How does a small helical protein grip a surface that is part oil and part salt? The target here is MraZ, a transcriptional regulator from Maribellus, and the sequence used may be just one domain of it. Its surface mixes aromatic and aliphatic side chains, which prefer to be covered, with acids and bases, which give up their water only at a cost.

The target sequence: MAIFVGKHSAKVDDKGRLVLPAAFKKAVGEMKLEFVIVEKNRLNNCLDIHTEETWTENVKSFKKKLNPLNPLHDKLLQVYFQNFTRIAVAVNGRINIPSDFMEFAKLEKEVRFVGMFTSIRLNAVGDTKESEMSNEEYLSLLGSIGNVGGDED

The starting binder, a 67-residue minibinder with two helices: SSEKQARLDALFDRFDELMYQYFQVLEQYVQNSGSLSPEEKKEMFEELDELLDQAHEARQQIKALLQ

The two are predicted to dock like this:
Amino acid sequence: MAIFVGKHSAKVDDKGRLVLPAAFKKAVGEMKLEFVIVEKNRLNNCLDIHTEETWTENVKSFKKKLNPLNPLHDKLLQVYFQNFTRIAVAVNGRINIPSDFMEFAKLEKEVRFVGMFTSIRLNAVGDTKESEMSNEEYLSLLGSIGNVGGDED
Amino acid sequence: SSEKQARLDALFDRFDELMYQYFQVLEQYVQNSGSLSPEEKKEMFEELDELLDQAHEARQQIKALLQ
């Protein structure tokens, strides 16, 4: 299983194409990276990029939670599968993300790839600087995930 | 070895074919979902499940050979 960490800026070329960071292609190692699955992340309005291995495991896990006879789950399935596209990865790491996916994530001339452990997040750089988190905020959030669950003011 | 590499190549080709078929069926589902009966949806999801299981199995065999 490939592990993705780190942050990499990239530019969209004149044909709307991106080059996957070499570090992420290297992290796949001897497992070929001839295709990736790109997902619309509806919570964050960004794109998540999966290996085919990770995506197949994620879909199996998702389907185990569903009752196909439940009308709400049927509607969810229809929308869920519209969120994905399978994209070829060129030898040099170049990918061509469909325009509706680029528009969904508001991707412009500059983008940012962020390793998210088993996936890669693709963000717009936008009109703001990269998000930063102070050391104090980082340590506070790390403490909270151990879960006592209180809100803090 | 040449024999190990030939098997890896065959497994990668099988995985790629299964993923291609999976996305072809998925595209048909997305395009036709509003007109599918409950039985037709069940049959398409069974086909998707079979393709996904076979793709997962091929991928696990690749991982075992690469260890």

All structures and binding effects described here are computed predictions, not measurements. Each candidate is built from the baseline, the best design so far, and compared with it. At the outset, the model cannot place the binder on the target with any confidence.

What happens with aspartate in place of the binder's Arg59? This mutation reverses a charge on the second helix, where the arginine has no dependable contacts.

Result: The candidate scores about level with the baseline and is set aside. Its position on the target remains uncertain, so we learn little about which charge belongs here.

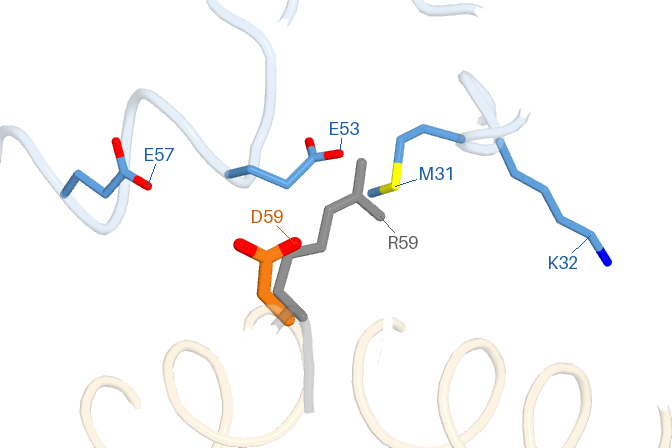
Aspartate in place of Arg59 near the target's Met31, Lys32, Glu53 and Glu57, with the old side chain in gray, the new one in orange and target residues in blue. Only one of the repeated predictions is pictured each time, with dashes for its possible hydrogen bonds; the description keeps to bonds found in a majority of the models.

What about tyrosine in place of both Phe12 and His56, with arginine in place of Lys63? Binder position 12 is on the first helix and the others are on the second. None has an established partner.

Result: Predicted affinity is essentially unchanged, and the baseline stays. These fairly conservative swaps still yield no trustworthy binding mode.

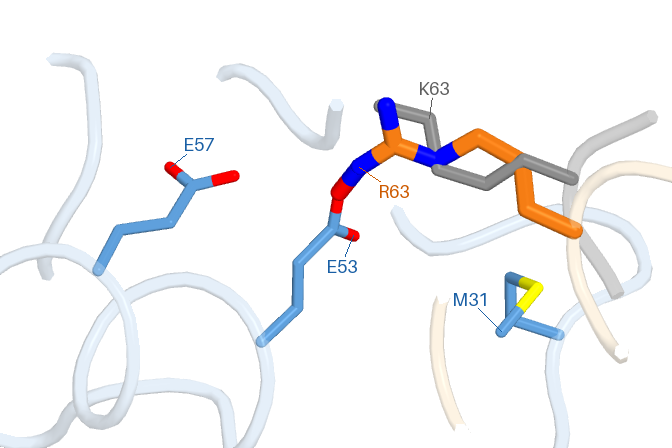
Arginine in place of the binder's Lys63, with the target's Met31, Glu53 and Glu57.

How does the second helix take glutamate in place of Asp49, proline in place of Ile62 and leucine in place of Lys63? Again, the old residues have no reliable contacts.

Result: This candidate is expected to be a weaker binder and is dropped. There is no dependable interface to inspect. Proline is a plausible suspect because it interrupts a helix's backbone hydrogen bonds, but it is not tested alone.

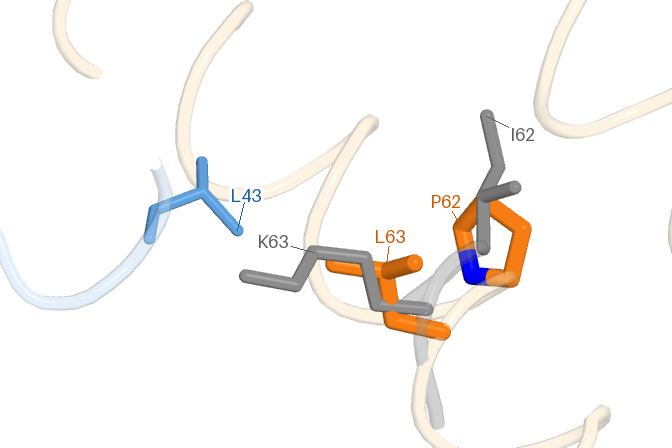
Leucine in place of Lys63 and proline in place of Ile62, with the old binder laid onto the new pose and the target's Leu43 drawn.

Does lysine in place of Gln60 make a difference? It adds a positive charge to the binder's second helix, replacing a neutral residue with no known partner.

Result: No real change in affinity is predicted. The placement is still unresolved, and the starting design remains the baseline.

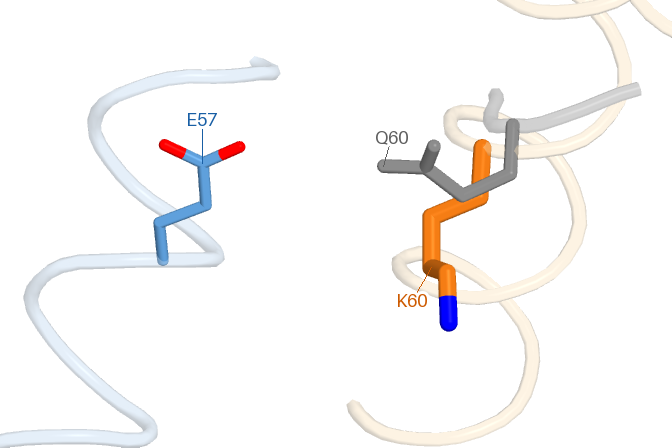
Lysine in place of Gln60, with the target's Glu57.

What does glutamate in place of Asp16 do? On the binder's first helix, this keeps the negative charge and adds a methylene group. The aspartate has no defined contacts.

Result: The candidate is expected to be a much stronger binder and becomes the baseline. The complex now has a confident pose. Glu16 forms a salt bridge and a backbone hydrogen bond with the target's Arg86, and rests against its Phe35.

The longer side chain probably reaches Arg86 more comfortably, enough to offset the like charges of the target's nearby Glu34 and Glu52. Glutamate also favors helices more than aspartate does, which may contribute.

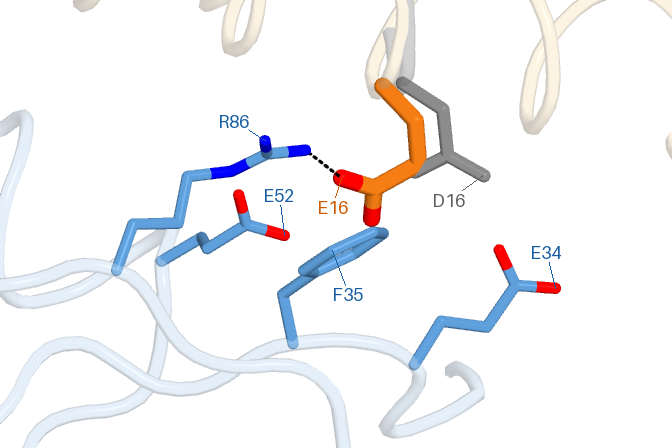
Glutamate in place of Asp16, with the target's Glu34, Phe35, Glu52 and Arg86.

How does leucine in place of Phe12 compare? In the new baseline, this binder ring lies against Met31 and Lys32 in a target loop.

Result: The mutation is expected to reduce affinity and is not kept. Leu12 holds on to Met31 but loses Lys32, suggesting that the smaller side chain covers too little of the loop.

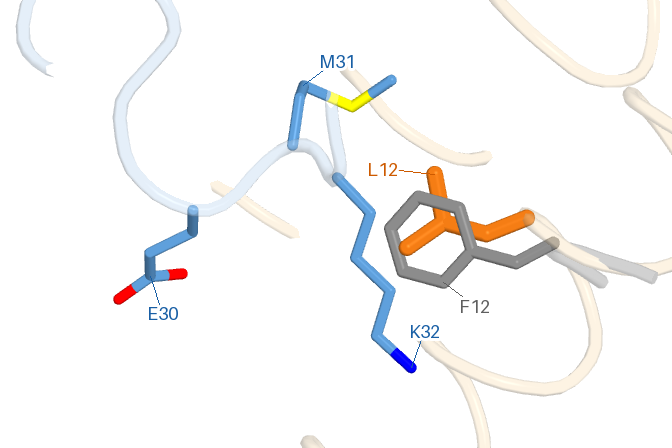
Leucine in place of Phe12, with the target's Glu30, Met31 and Lys32.

What follows from aspartate in place of Met19? This first-helix methionine nestles against Glu52, Trp55 and Thr56 on a target helix.

Result: The candidate scores far below the baseline and is discarded. The model no longer finds a convincing pose. The likely cause is that a short, charged side chain gives up the nonpolar contact with Trp55 while bringing an acid close to Glu52.

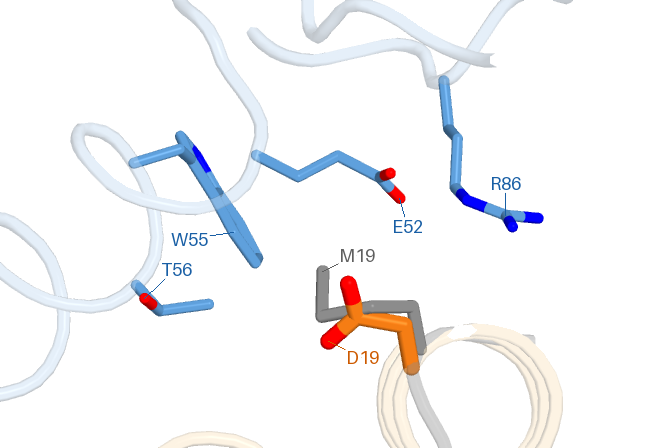
Aspartate in place of Met19, laid onto the earlier design's pose, with the target's Glu52, Trp55, Thr56 and Arg86.

What if the binder takes glutamate in place of Asp9, leucine in place of Tyr29 and tyrosine in place of Arg59? Asp9 forms a salt bridge with the target's Lys32. Tyr29 hydrogen-bonds to the target's Asp74 and leans on Gln78, while Arg59 lies against the target's Met31 and pairs with Glu53.

Result: A much weaker binder is expected, so the baseline stands. Glu9 only grazes Lys32, and Leu29 has no lasting contact with the target. Tyr59 still meets Met31 and Glu53 but cannot form a salt bridge, and the binder's Lys63 also loses its bridge to Glu53. With so much changing together, no single loss can be blamed.

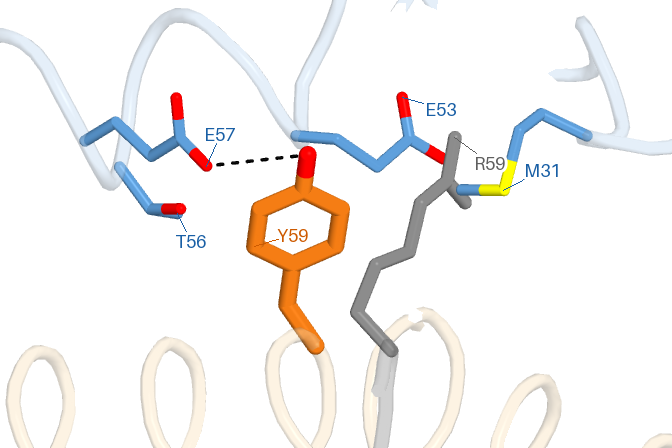
Tyrosine in place of Arg59, with the target's Met31, Glu53, Thr56 and Glu57.

How about phenylalanine in place of Tyr29, tyrosine in place of Lys41 and asparagine in place of Asp49? The binder's Tyr29 and Lys41 both engage the target's Asp74, by a hydrogen bond and a salt bridge respectively. The binder's Asp49 pairs with the target's Lys63.

Result: Together these mutations are expected to reduce affinity sharply, and they are left behind. The binder's placement becomes uncertain again. Removing the hydroxyl and both charges probably strips away polar contacts that position it, though their separate worth is unknown.

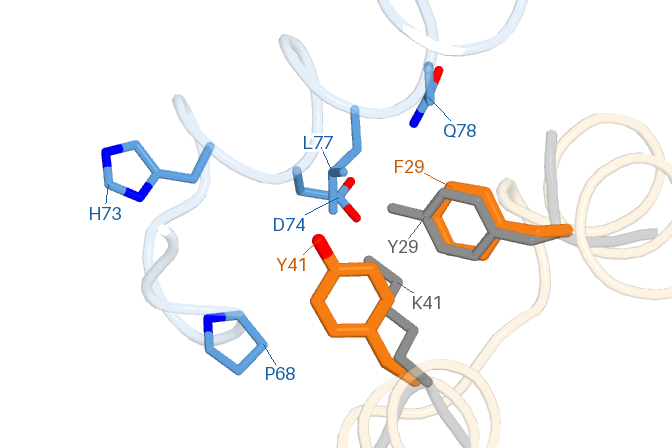
Phenylalanine in place of Tyr29 and tyrosine in place of Lys41, laid onto the earlier design's pose, with the target's Pro68, His73, Asp74, Leu77 and Gln78.

What does tyrosine in place of Phe12 do on its own? It adds just a hydroxyl to the ring that contacts the target's Met31 and Lys32.

Result: This scores far below the baseline, which is retained. No reliable pose survives, and the contacts do not explain why so small a change matters so much in this sequence.

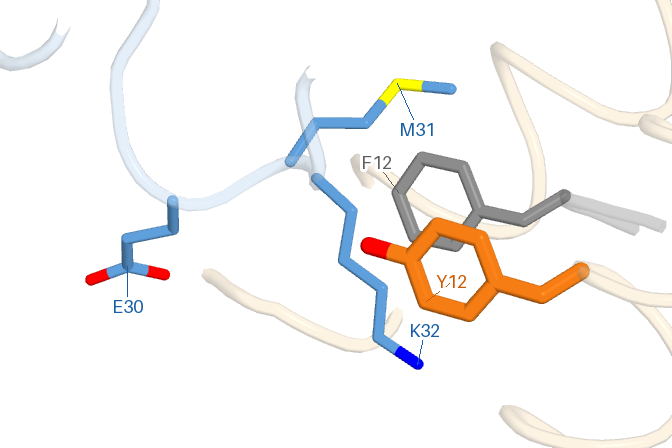
Tyrosine in place of Phe12, with the target's Glu30, Met31 and Lys32.

And tryptophan in place of Phe12? This offers a larger ring system to the same target residues, Met31 and Lys32.

Result: The candidate is expected to be a weaker binder, so phenylalanine stays. Trp12 keeps Lys32 and loses Met31, the reverse of leucine. In this baseline, phenylalanine seems best shaped to touch both.

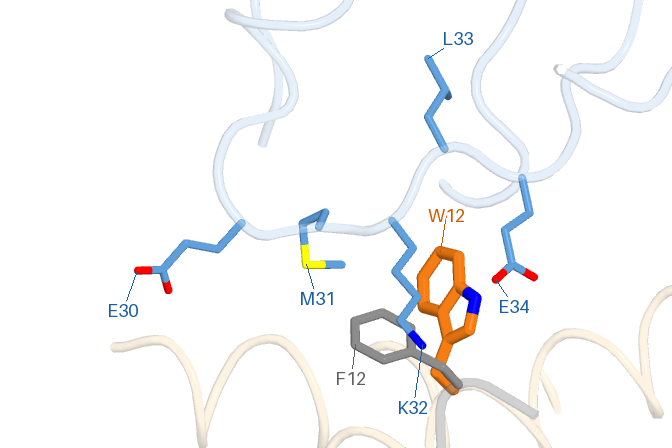
Tryptophan in place of Phe12, with the target's loop from Glu30 to Glu34.

What is the effect of asparagine in place of Asp9? The shape is similar, but the binder gives up the charge that pairs with the target's Lys32.

Result: The candidate scores roughly even with the baseline and is not adopted. Asn9 hardly reaches Lys32, so that salt bridge appears to add little. Ion pairs exposed to water often contribute only modestly.

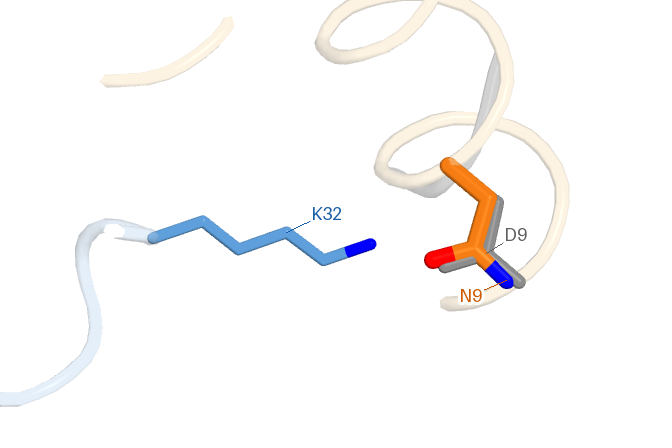
Asparagine in place of Asp9, with the target's Lys32.

How does leucine in place of the binder's Lys63 fare alone? This lysine, near the end of the second helix, forms a salt bridge with the target's Glu53.

Result: Affinity is expected to fall, and the lysine is kept. Leu63 finds the target's Met31, but that nonpolar contact apparently does not repay the lost charge pair.

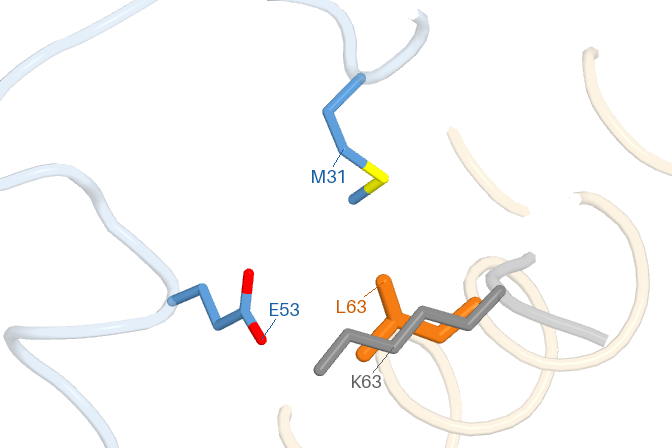
Leucine in place of the binder's Lys63, with the target's Met31 and Glu53.

What comes of tyrosine in place of Phe12, methionine in place of Leu26 and phenylalanine in place of Arg59? Phe12 touches the target's Met31 and Lys32, and Leu26 sits on its Phe81. Arg59 contacts Met31 and forms a salt bridge with Glu53.

Result: The combination is expected to enhance affinity greatly, and all three mutations enter the baseline. Tyr12 leaves Met31, stays against Lys32 and hydrogen-bonds to that lysine's backbone. Met26 remains on Phe81, and Phe59 covers Met31 and Glu53 without the salt bridge.

Elsewhere, the binder's Tyr29 and Leu48 gain contact with Phe81, and its Phe23 with Phe84. Its Ile62 lets go of Met31, and its Leu66 of Glu30. Better seating on the target's aromatic residues may explain the gain, but no one mutation can take the credit. Tyr12 alone scored far below the same baseline, so its effect evidently depends on the accompanying changes.

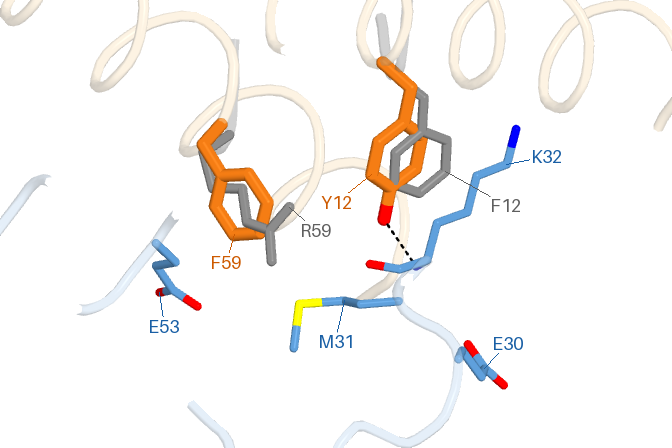
Phenylalanine in place of Arg59 and tyrosine in place of Phe12, with the target's Glu30, Met31, Lys32 and Glu53.

What about tryptophan in place of Met19, glutamine in place of Ser33 and arginine in place of Leu66? Met19 now lies against the target's Glu52, Trp55 and Arg86. Ser33 hydrogen-bonds to the target's Gln78, and Leu66 touches its Met31.

Result: This candidate is expected to be a far weaker binder and is not carried forward. Trp19 keeps methionine's partners and adds a hydrogen bond to Thr56, while Arg66 gains a salt bridge with Glu30. Gln33 touches Gln78 without the hydrogen bond.

The binder also loses Tyr12's bond to the Lys32 backbone, Tyr22's contact with Trp55 and Val30's with Phe81. The bulkier side chains may be nudging the helices out of position, at a cost the new contacts cannot cover.

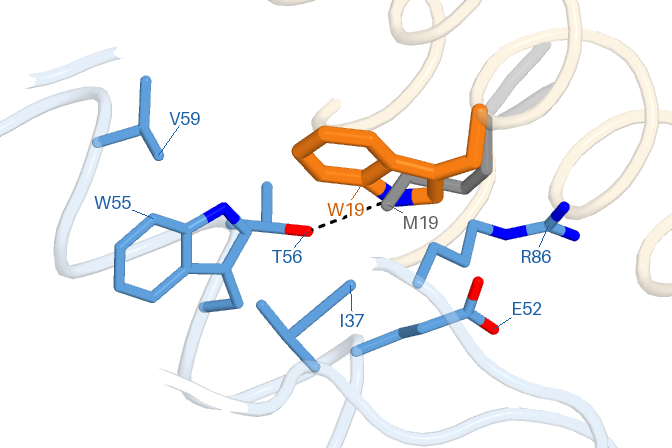
Tryptophan in place of Met19, with the target's Ile37, Glu52, Trp55, Thr56, Val59 and Arg86.

How does the binder respond to valine in place of Met26, histidine in place of Ser33 and isoleucine in place of Leu48? Met26 and Leu48 both rest on the target's Phe81, and Ser33 hydrogen-bonds to its Gln78.

Result: The candidate scores far below the baseline and is rejected. Val26 and Ile48 still reach Phe81, Ile48 adds the target's Lys63, and His33 hydrogen-bonds to Asp74 and Gln78. The binder's Leu52 loses Thr56, but the contacts do little to explain so large a drop. One possibility is that valine and isoleucine, which branch close to the backbone, suit these helices less well.

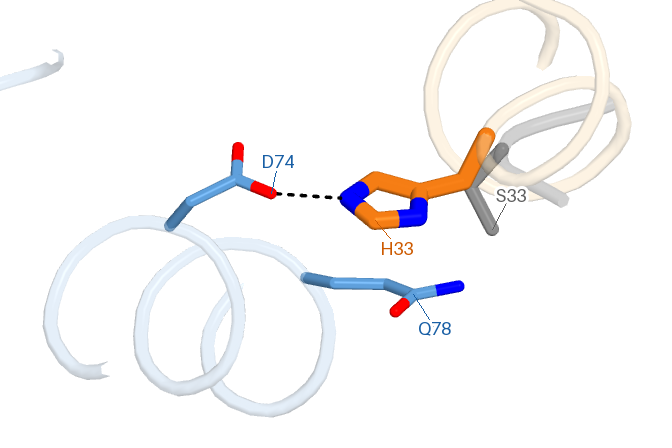
Histidine in place of Ser33, with the target's Asp74 and Gln78.

The best design overall carries Tyr12, Glu16, Met26 and Phe59. It scores far above the start and has a confidently predicted interface.

Its sequence: SSEKQARLDALYDRFEELMYQYFQVMEQYVQNSGSLSPEEKKEMFEELDELLDQAHEAFQQIKALLQ

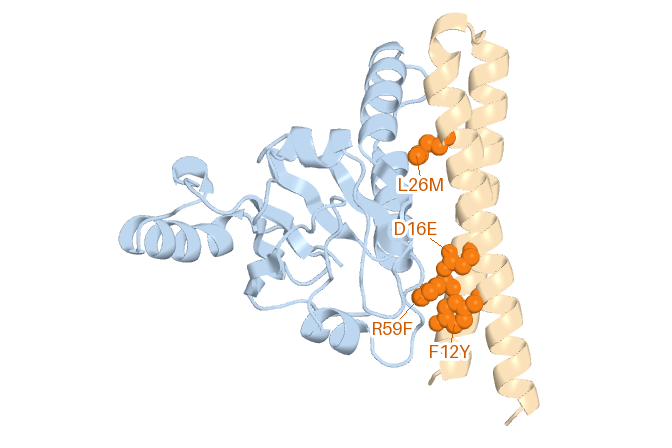
The final complex, with the target in pale blue, the binder in pale orange and side chains that differ from the start as orange spheres.

For this target, the predictions favor a nonpolar center with well-placed polar partners around it. The binder's Met19, Tyr22 and Phe23 cover the target's Trp55, with Phe23 extending to Ile37 and Phe84. The binder's Met26, Tyr29, Val30 and Leu48 gather around the target's Phe81, while its Phe59 and Leu66 rest on Met31.

Among polar contacts, single mutations support glutamate at binder position 16, facing the target's Arg86, and lysine at binder position 63, facing Glu53. The charge at position 9 looks optional. Tyr29 and Lys41 at the target's Asp74, Ser33 at its Gln78 and Asp49 at its Lys63 seem worth keeping, although they are only ever changed in groups. Position 12 favors a six-membered aromatic ring: phenylalanine in the earlier baseline, and tyrosine when accompanied by Met26 and Phe59.

The predictions argue against an acid at position 19 and against leucine at 12 or 63. More tentatively, they disfavor proline in the second helix, extra bulk at 19 and 33, and valine or isoleucine at 26 and 48. Judge any new contact by what happens to the rest of the interface, because candidates here can gain hydrogen bonds and salt bridges while losing predicted affinity.